# Minibinder replacements against a Ferrovum STAS domain-containing protein

The target is a STAS domain-containing protein from an unclassified Ferrovum.

Target sequence: MSQVDYQLLKPKGAIVINTVNNLVSEGSVLVKNHHLLVDFSETTEIDSSALAMILQWRRDAEAANKELSFVHVPENLNILAELYGVAFLFK

Starting minibinder, 65 residues: SKKKLLEAKEKIMIMFIEGLKDVREENPEISKKEIKKAIKKFHKALFGNDSPSAEDAVKYWEKIQ

Computed backbone of the complex, before any changes:
């Protein structure tokens, strides 16, 4: 695993339809310039909009040839990903 | 605001669809049928059962392939 140039993004609080778009933009800027580690340990609420956010970041990372990793993924986010058939996002 | 919420949902729906554009290149085991099902389920989660446009979301995904 390369450790060079990893930026940490640690979302705090709710990742829901009302808040998600600003977080999307923040992570997109980071992952276009850095390998990105997203730490969900301070996230307190998730809805299905978070799946779109993660898909966008994966697309941004691929386009920029950057690594994207997730840690402390909330169980309810895993459940949502399974429910909507996109569990591959966390493999 | 109700208008702002609808705009946010539409933006997120398009983001989801576009995020699935090339997913099969990295995940060749995923069929187009599975992707279309995911789009319809996500659309239902955002807009509910009464939305007429889930099929339009699928058509958009097909168009951008």
């Amino acid at each position: 695993m390369s450790q060079v140039d990893y930026q940490l993004l640690k979302p705090k609080g709710a990742i829901v339809i009302n808040t998600v778009n600003n977080l999307v933009s923040e992570g997109s800027v980071l992952v276009k310039n850095h390998h990105l580690l997203v730490d969900f340990s301070e996230t307190t609420e998730i809805d299905s909009s978070a799946l779109a956010m993660i898909l966008q970041w994966r697309r941004d990372a691929e386009a920029a040839n950057k690594e994207l990793s997730f840690v402390h993924v909330p169980e309810n986010l895993n459940i949502l990903a399974e429910l909507y058939g996109v569990a591959f996002l966390f493999k | 605001s109700k208008k702002k919420l609808l705009e946010a949902k539409e933006k997120i729906m398009i983001m989801f669809i576009e995020g699935l554009k090339d997913v099969r290149e990295e995940n060749p085991e995923i069929s187009k049928k599975e992707i279309k099902k995911a789009i319809k389920k996500f659309h239902k989660a955002l807009f509910g059962n009464d939305s007429p446009s889930a099929e339009d979301a699928v058509k958009y995904w097909e168009k951008i392939q």

All structures and changes in binding described here are computational predictions, and none has been checked by experiment.

## F16Y and N27L

Binder Phe16, in helix 1, rests on the target's Ala52 and Leu55, while Asn27, in the following loop, lies against target Phe88. With both replaced, the design scores far below the parent sequence. Tyr16 and Leu27 keep those partners, but binder Ile12 loses target Asn21 and binder Met15 loses target Gln56. A hydroxyl forced into a nonpolar site may be displacing the helix, though Leu27 could contribute.

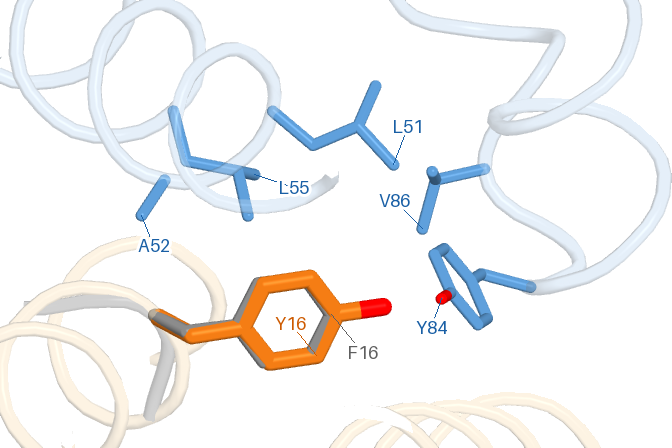
F16Y near target Ala52, Leu55 and Tyr84, with the old side chain gray, the new one orange and target residues blue. Dashes in these pictures mark polar contacts in a single prediction; the discussion ignores those that don't recur across predictions.

## I12Y and G19L

In helix 1, Ile12 nestles among the target's Ile17, Val20, Asn21 and Ser49, and Gly19 grazes target Leu55. The result falls far below the parent sequence, and the binder cannot be placed reliably. Both replacements add bulk facing the target, so crowding is a plausible cause.

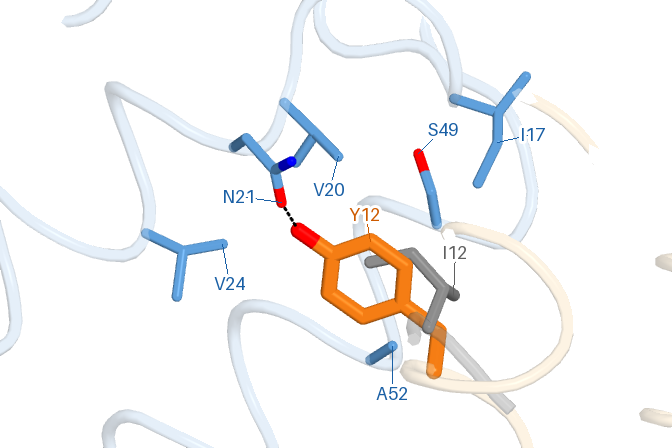
I12Y among target Ile17, Val20, Asn21 and Ser49.

## M15F and F16K

Binder Met15 reaches the target's Val24, Ala52 and Gln56, next to Phe16 on Ala52 and Leu55. This design also scores far below the parent sequence, with no dependable binding geometry. A rigid ring may not fit where methionine bends, and lysine would bring a charge onto a nonpolar surface.

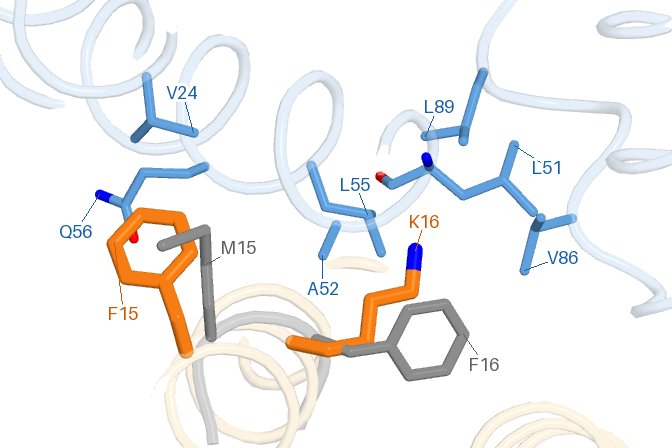
M15F and F16K laid onto the parent's pose, near target Val24, Ala52, Leu55 and Gln56.

## I12Q and A45I

Ile12, seated by target Ile17, Val20, Asn21 and Ser49, becomes glutamine, and Ala45 in helix 2, which only brushes target Ser48 and Tyr84, becomes isoleucine. The pair scores well below the parent sequence, a large drop. Gln12 hydrogen-bonds to Asn21 but gives up Val20, Ile45 leans on Tyr84, and binder Phe42 leaves target Ala52. The new bond probably does not repay the lost nonpolar packing, although Ile45 may also crowd its neighbors.

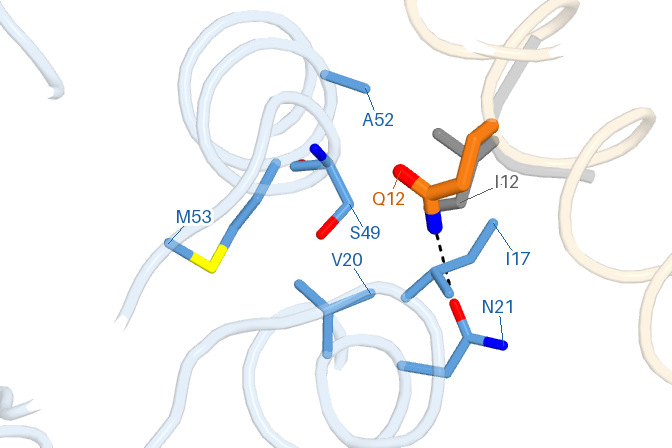
I12Q beside target Ile17, Val20, Asn21 and Ser49.

## A8L and N27H

Ala8 in helix 1 makes glancing contact with the target's Ile17 and Asn21, and the loop residue Asn27 lies on target Phe88. Together the replacements score above the parent sequence, and both are carried forward. Leu8 packs against Ile17, and His27 stays on Phe88. Extra nonpolar surface or a ring-to-ring contact could account for the gain. It comes despite binder Ile12 and Phe42 losing target Asn21 and Ala52, respectively, and binder Lys21 approaching the like-charged target Arg59.

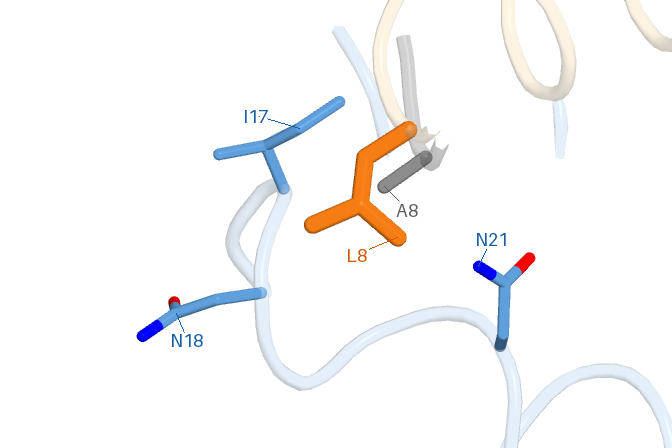
A8L next to target Ile17, Asn18 and Asn21.

## F16L and A38R

Phe16 covers target Ala52 and Leu55, while Ala38 in helix 2 skims target Tyr84 and Val86. The design lands far below the new parent sequence and has no trustworthy pose. Leucine may underfill the space of the ring, or a long, charged arginine may find no room near the nonpolar Val86.

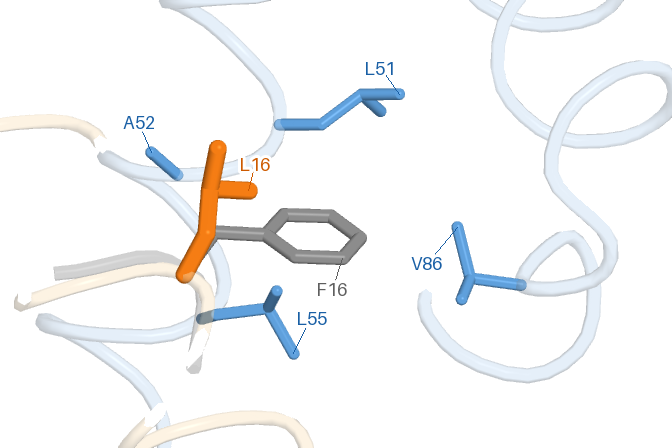
F16L with target Leu51, Ala52, Leu55 and Val86.

## E7K and M15Q

Binder Glu7 has no lasting contact with the target, whereas Met15 spans its Val24, Ala52 and Gln56. Replacing them puts the design far below the parent sequence. Lys7 remains free, Gln15 only grazes target Asn21 and Ala52, and binder Ile12 slips off target Val20. Glutamine has roughly methionine's length, so the loss suggests that this site needs nonpolar character as well as reach.

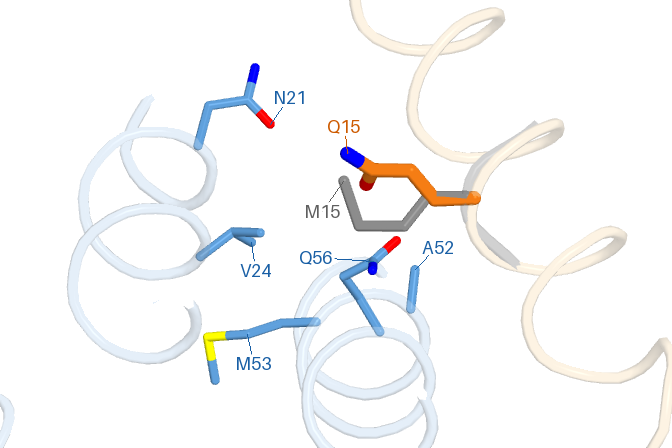
M15Q near target Asn21, Val24, Ala52 and Gln56.

## K11M and L20A

In helix 1 of the parent, Lys11 makes no steady target contact and Leu20 presses on target Leu55. This combination scores far below the parent sequence. Met11 just reaches target Asn21, and Ala20 retains only a trace of the Leu55 contact. Binder Lys21 and Phe42 pick up target Arg59 and Ala52, but that apparently cannot offset the lost leucine-to-leucine packing.

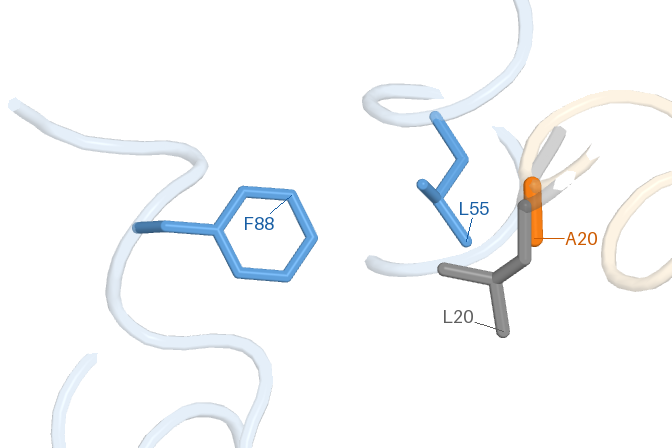
L20A opposite target Leu55 and Phe88.

## L8A and W61F

Leu8, lying on target Ile17, reverts to alanine, and Trp61 in helix 3, clear of the target, becomes phenylalanine. The design scores about level with the parent sequence, which is retained. Ala8 forms a backbone hydrogen bond to target Asn21, binder Ile12 regains that residue, and binder Asp22 forms a salt bridge with target Arg59. Leu8 thus looks dispensable. That hints at His27 as the source of the earlier gain, but W61F prevents a clean comparison.

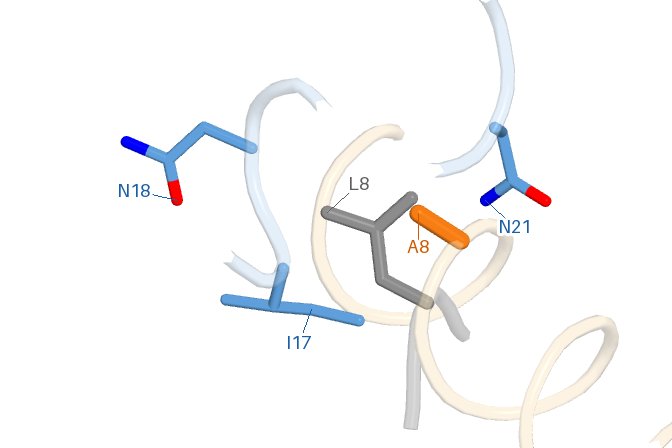
L8A alongside target Ile17, Asn18 and Asn21.

## E18S and A45G

Glu18 in helix 1 holds target Arg59 through a salt bridge and a backbone hydrogen bond, and Ala45 sits against target Tyr84. Shortening both leaves the design on a par with the parent sequence, and neither replacement is kept. Ser18 and Gly45 scarcely reach their partners, while binder Phe16 gains target Val86 and Lys21 moves away from Arg59. Either the lost contacts matter little or these adjustments compensate.

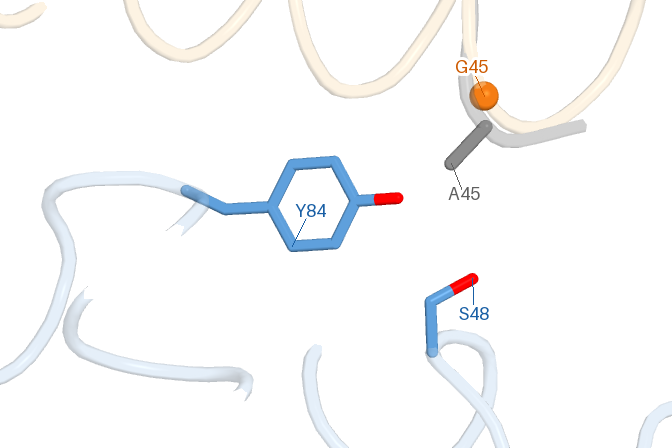
A45G near target Ser48 and Tyr84.

## K9V and F42V

Lys9 in helix 1 brushes target Ile17, and Phe42 in helix 2 bridges target Ser48 and Tyr84. With valine at both, the design drops far below the parent sequence. Val9 makes firmer contact with Ile17, but Val42 reaches only Tyr84. Removing the large ring probably leaves a gap, and valine's poor helix propensity may add a cost at either position.

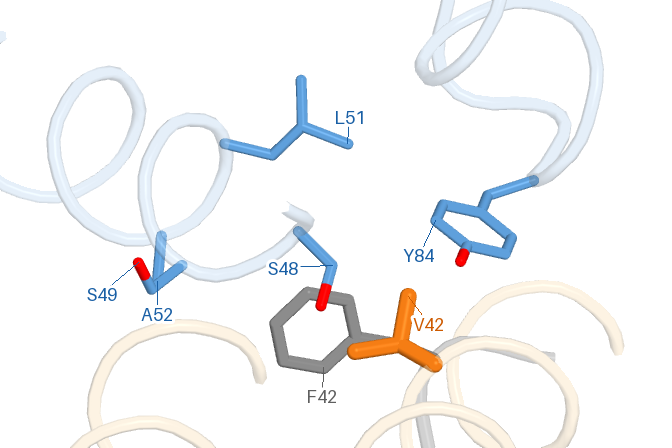
F42V facing target Ser48, Ser49, Ala52 and Tyr84.

## M15T and K59E

Met15, on target Val24, Ala52 and Gln56, is replaced along with the binder's Lys59, a helix 3 residue with no steady target partner. The outcome is far below the parent sequence. Glu59 stays out of the interface, while Thr15 keeps Ala52 and Gln56 but misses Val24. Binder Phe42 also shifts from target Tyr84 to Ser49 and Ala52. Threonine seems too short to span the site.

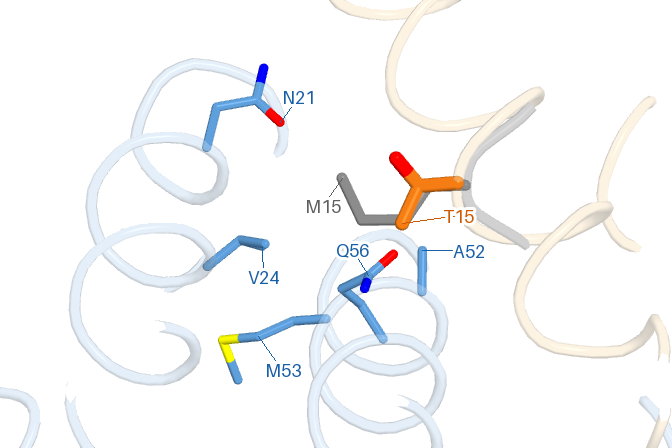
M15T with target Val24, Ala52 and Gln56.

## M15V and E25K

Here Met15, with the same three partners, becomes valine, and binder Glu25, which makes no stable target contact, becomes lysine. Again the design scores far below the parent sequence. Lys25 finds no partner, Val15 keeps target Ala52 and Gln56 but loses Val24, and binder Phe42 leaves target Tyr84. Nonpolar character alone is apparently insufficient: glutamine, threonine and valine all fail to hold Val24.

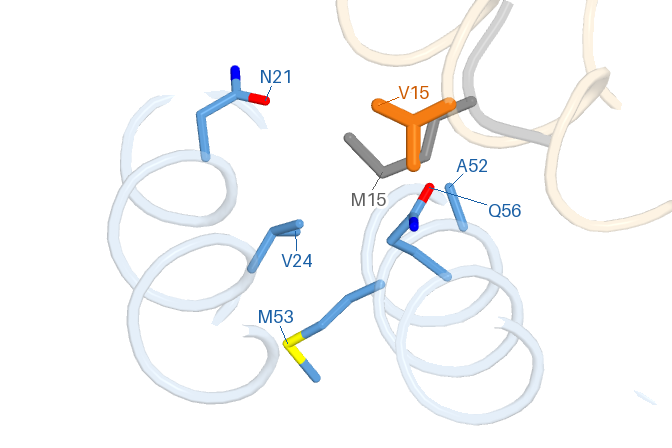
M15V with target Val24, Ala52 and Gln56.

## E18A and E26K

Binder Glu18 pairs with target Arg59, while Glu26, at the end of helix 1, sits near the like-charged target Glu62. The design scores below the parent sequence. Lys26 forms a salt bridge with Glu62, and Ala18 hardly touches Arg59. Losing the Glu18 bridge is an incomplete explanation, since the Ser18 design tolerates that. Lys26 may be unwelcome near target Arg58, but the contacts do not settle it.

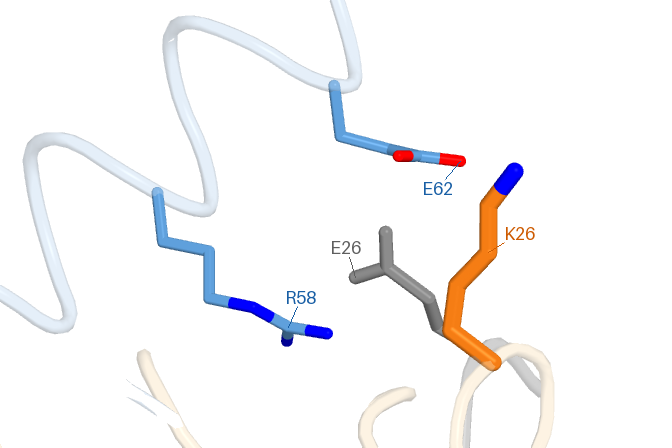
E26K near target Arg58 and Glu62.

## V23L and K41L

Val23 in helix 1 touches target Phe88. Lys41 in helix 2 lies along target Tyr84 and hydrogen-bonds to the backbone of Leu83. The double leucine design scores above the parent sequence and takes its place. Leu23 reaches target Leu55 and Arg58 as well as Phe88, and Leu41 exchanges the hydrogen bond for packing on Leu83 while keeping Tyr84. Binder Phe16 also gains target Leu51 and Tyr84. Fuller coverage of this largely nonpolar surface is the likely benefit, though the two leucines' shares cannot be separated.

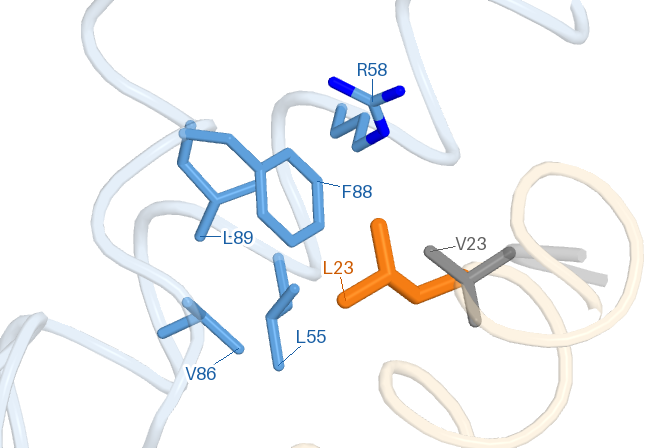
V23L among target Leu55, Arg58 and Phe88.

## L6K and M13L

Neither Leu6 nor Met13, both in helix 1, contacts the target consistently. The design scores about the same as the parent sequence, now carrying Leu23 and Leu41, and is not adopted. Lys6 and Leu13 stay outside the interface too, which fits the lack of effect.

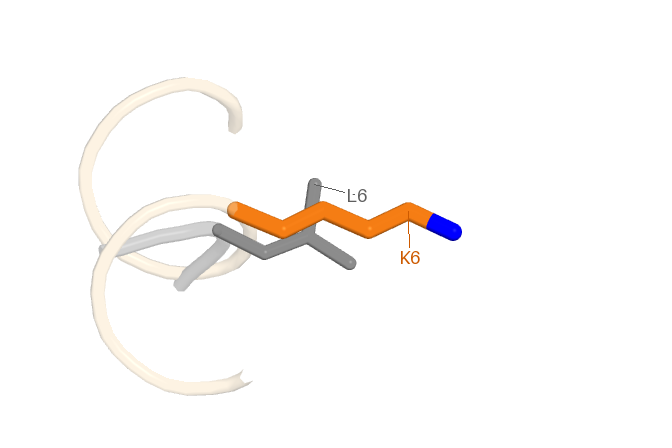
L6K, with no target residue near enough to draw.

## F16Y and E18Q

Binder Phe16 now fits among target Leu51, Ala52, Leu55 and Tyr84, and Glu18 retains its salt bridge to target Arg59. The replacements take the design far below the parent sequence. Gln18 still hydrogen-bonds to Arg59, but Tyr16 keeps only Ala52 and Leu55. Binder Met15, Leu23 and Leu41 lose target Ala52, Leu55 and Leu83, respectively. As with the earlier tyrosine, packing loosens elsewhere, which points to a poorly accommodated hydroxyl.

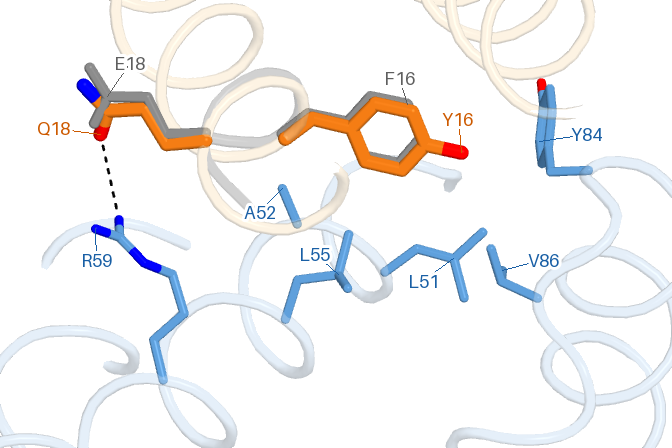
F16Y and E18Q near target Leu51, Ala52, Leu55, Arg59 and Tyr84.

## L8E and F16R

Leu8 rests on target Asn21 in this parent, and Phe16 occupies the site formed by target Leu51, Ala52, Leu55 and Tyr84. With both charged, the design scores far below the parent sequence, and its placement is uncertain. Burying arginine among nonpolar residues is the likelier problem, echoing the lysine tried at 16, although Glu8 is not tested separately.

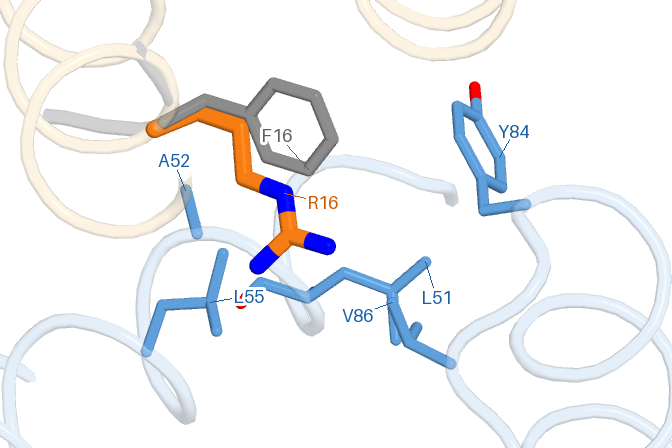
F16R laid onto the parent's pose, among target Leu51, Ala52, Leu55 and Tyr84.

## E18Y and L41V

Glu18 forms a salt bridge with target Arg59, and Leu41 covers target Leu83 and Tyr84. This pair scores far below the parent sequence. Tyr18 lies against Arg59 without the charge pairing, and Val41 loses Leu83. Binder Met15, Phe16 and Leu23 also let go of target Ala52, Leu51 and Leu55, respectively. A shortened side chain at 41, added bulk at 18, or both may unseat the binder.

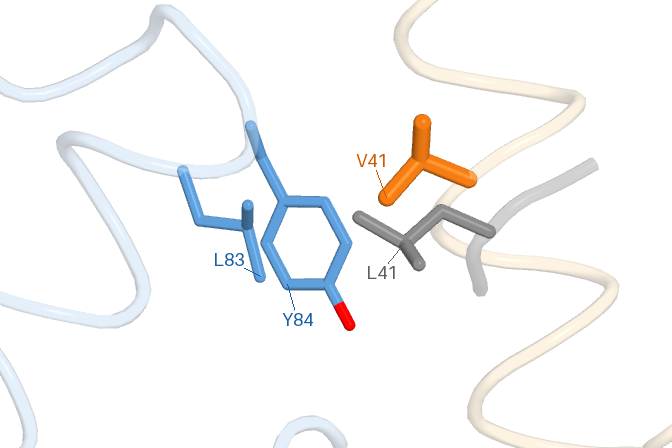
L41V beside target Leu83 and Tyr84.

## The resulting design

The best design carries A8L, V23L, N27H and K41L. It scores above the starting sequence, and its interface is predicted with confidence.

Final sequence: SKKKLLELKEKIMIMFIEGLKDLREEHPEISKKEIKKAIKLFHKALFGNDSPSAEDAVKYWEKIQ

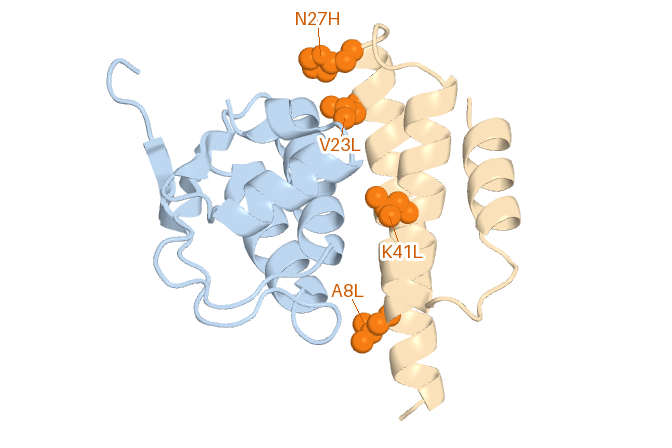
The final complex, with the target pale blue, the binder pale orange and the side chains that differ from the start as orange spheres.

## What this target asks of a binder

The predictions favor a close nonpolar fit along helix 1, supported by helix 2, although paired replacements make each assignment an inference. Binder position 16 suits phenylalanine, set against target Leu51, Ala52, Leu55 and Tyr84. Position 15 needs a long, flexible, nonpolar side chain that reaches target Val24. Isoleucine at 12 fits by target Ile17 and Val20, leucine at 20 covers target Leu55, and phenylalanine at 42 spans target Ser48 and Tyr84.

Around that core, predicted binding improves with leucines at 23 and 41 together, which reach the target's Leu55, Phe88, Leu83 and Tyr84. It also improves with the pairing of Leu8 and His27, and in the final model His27 lies on target Phe88 and hydrogen-bonds to Arg58. Binder Glu18 and Asp22 complement target Arg59, and Glu26 pairs with Arg58, but salt bridges appear secondary to packing.

The predictions argue against charge or a hydroxyl at 16, short or polar residues at 15, an aromatic or polar residue at 12, and smaller side chains at 20, 41 or 42. Added bulk at 19, 38 and 45 is also suspect, though each was tried only alongside a change to the core.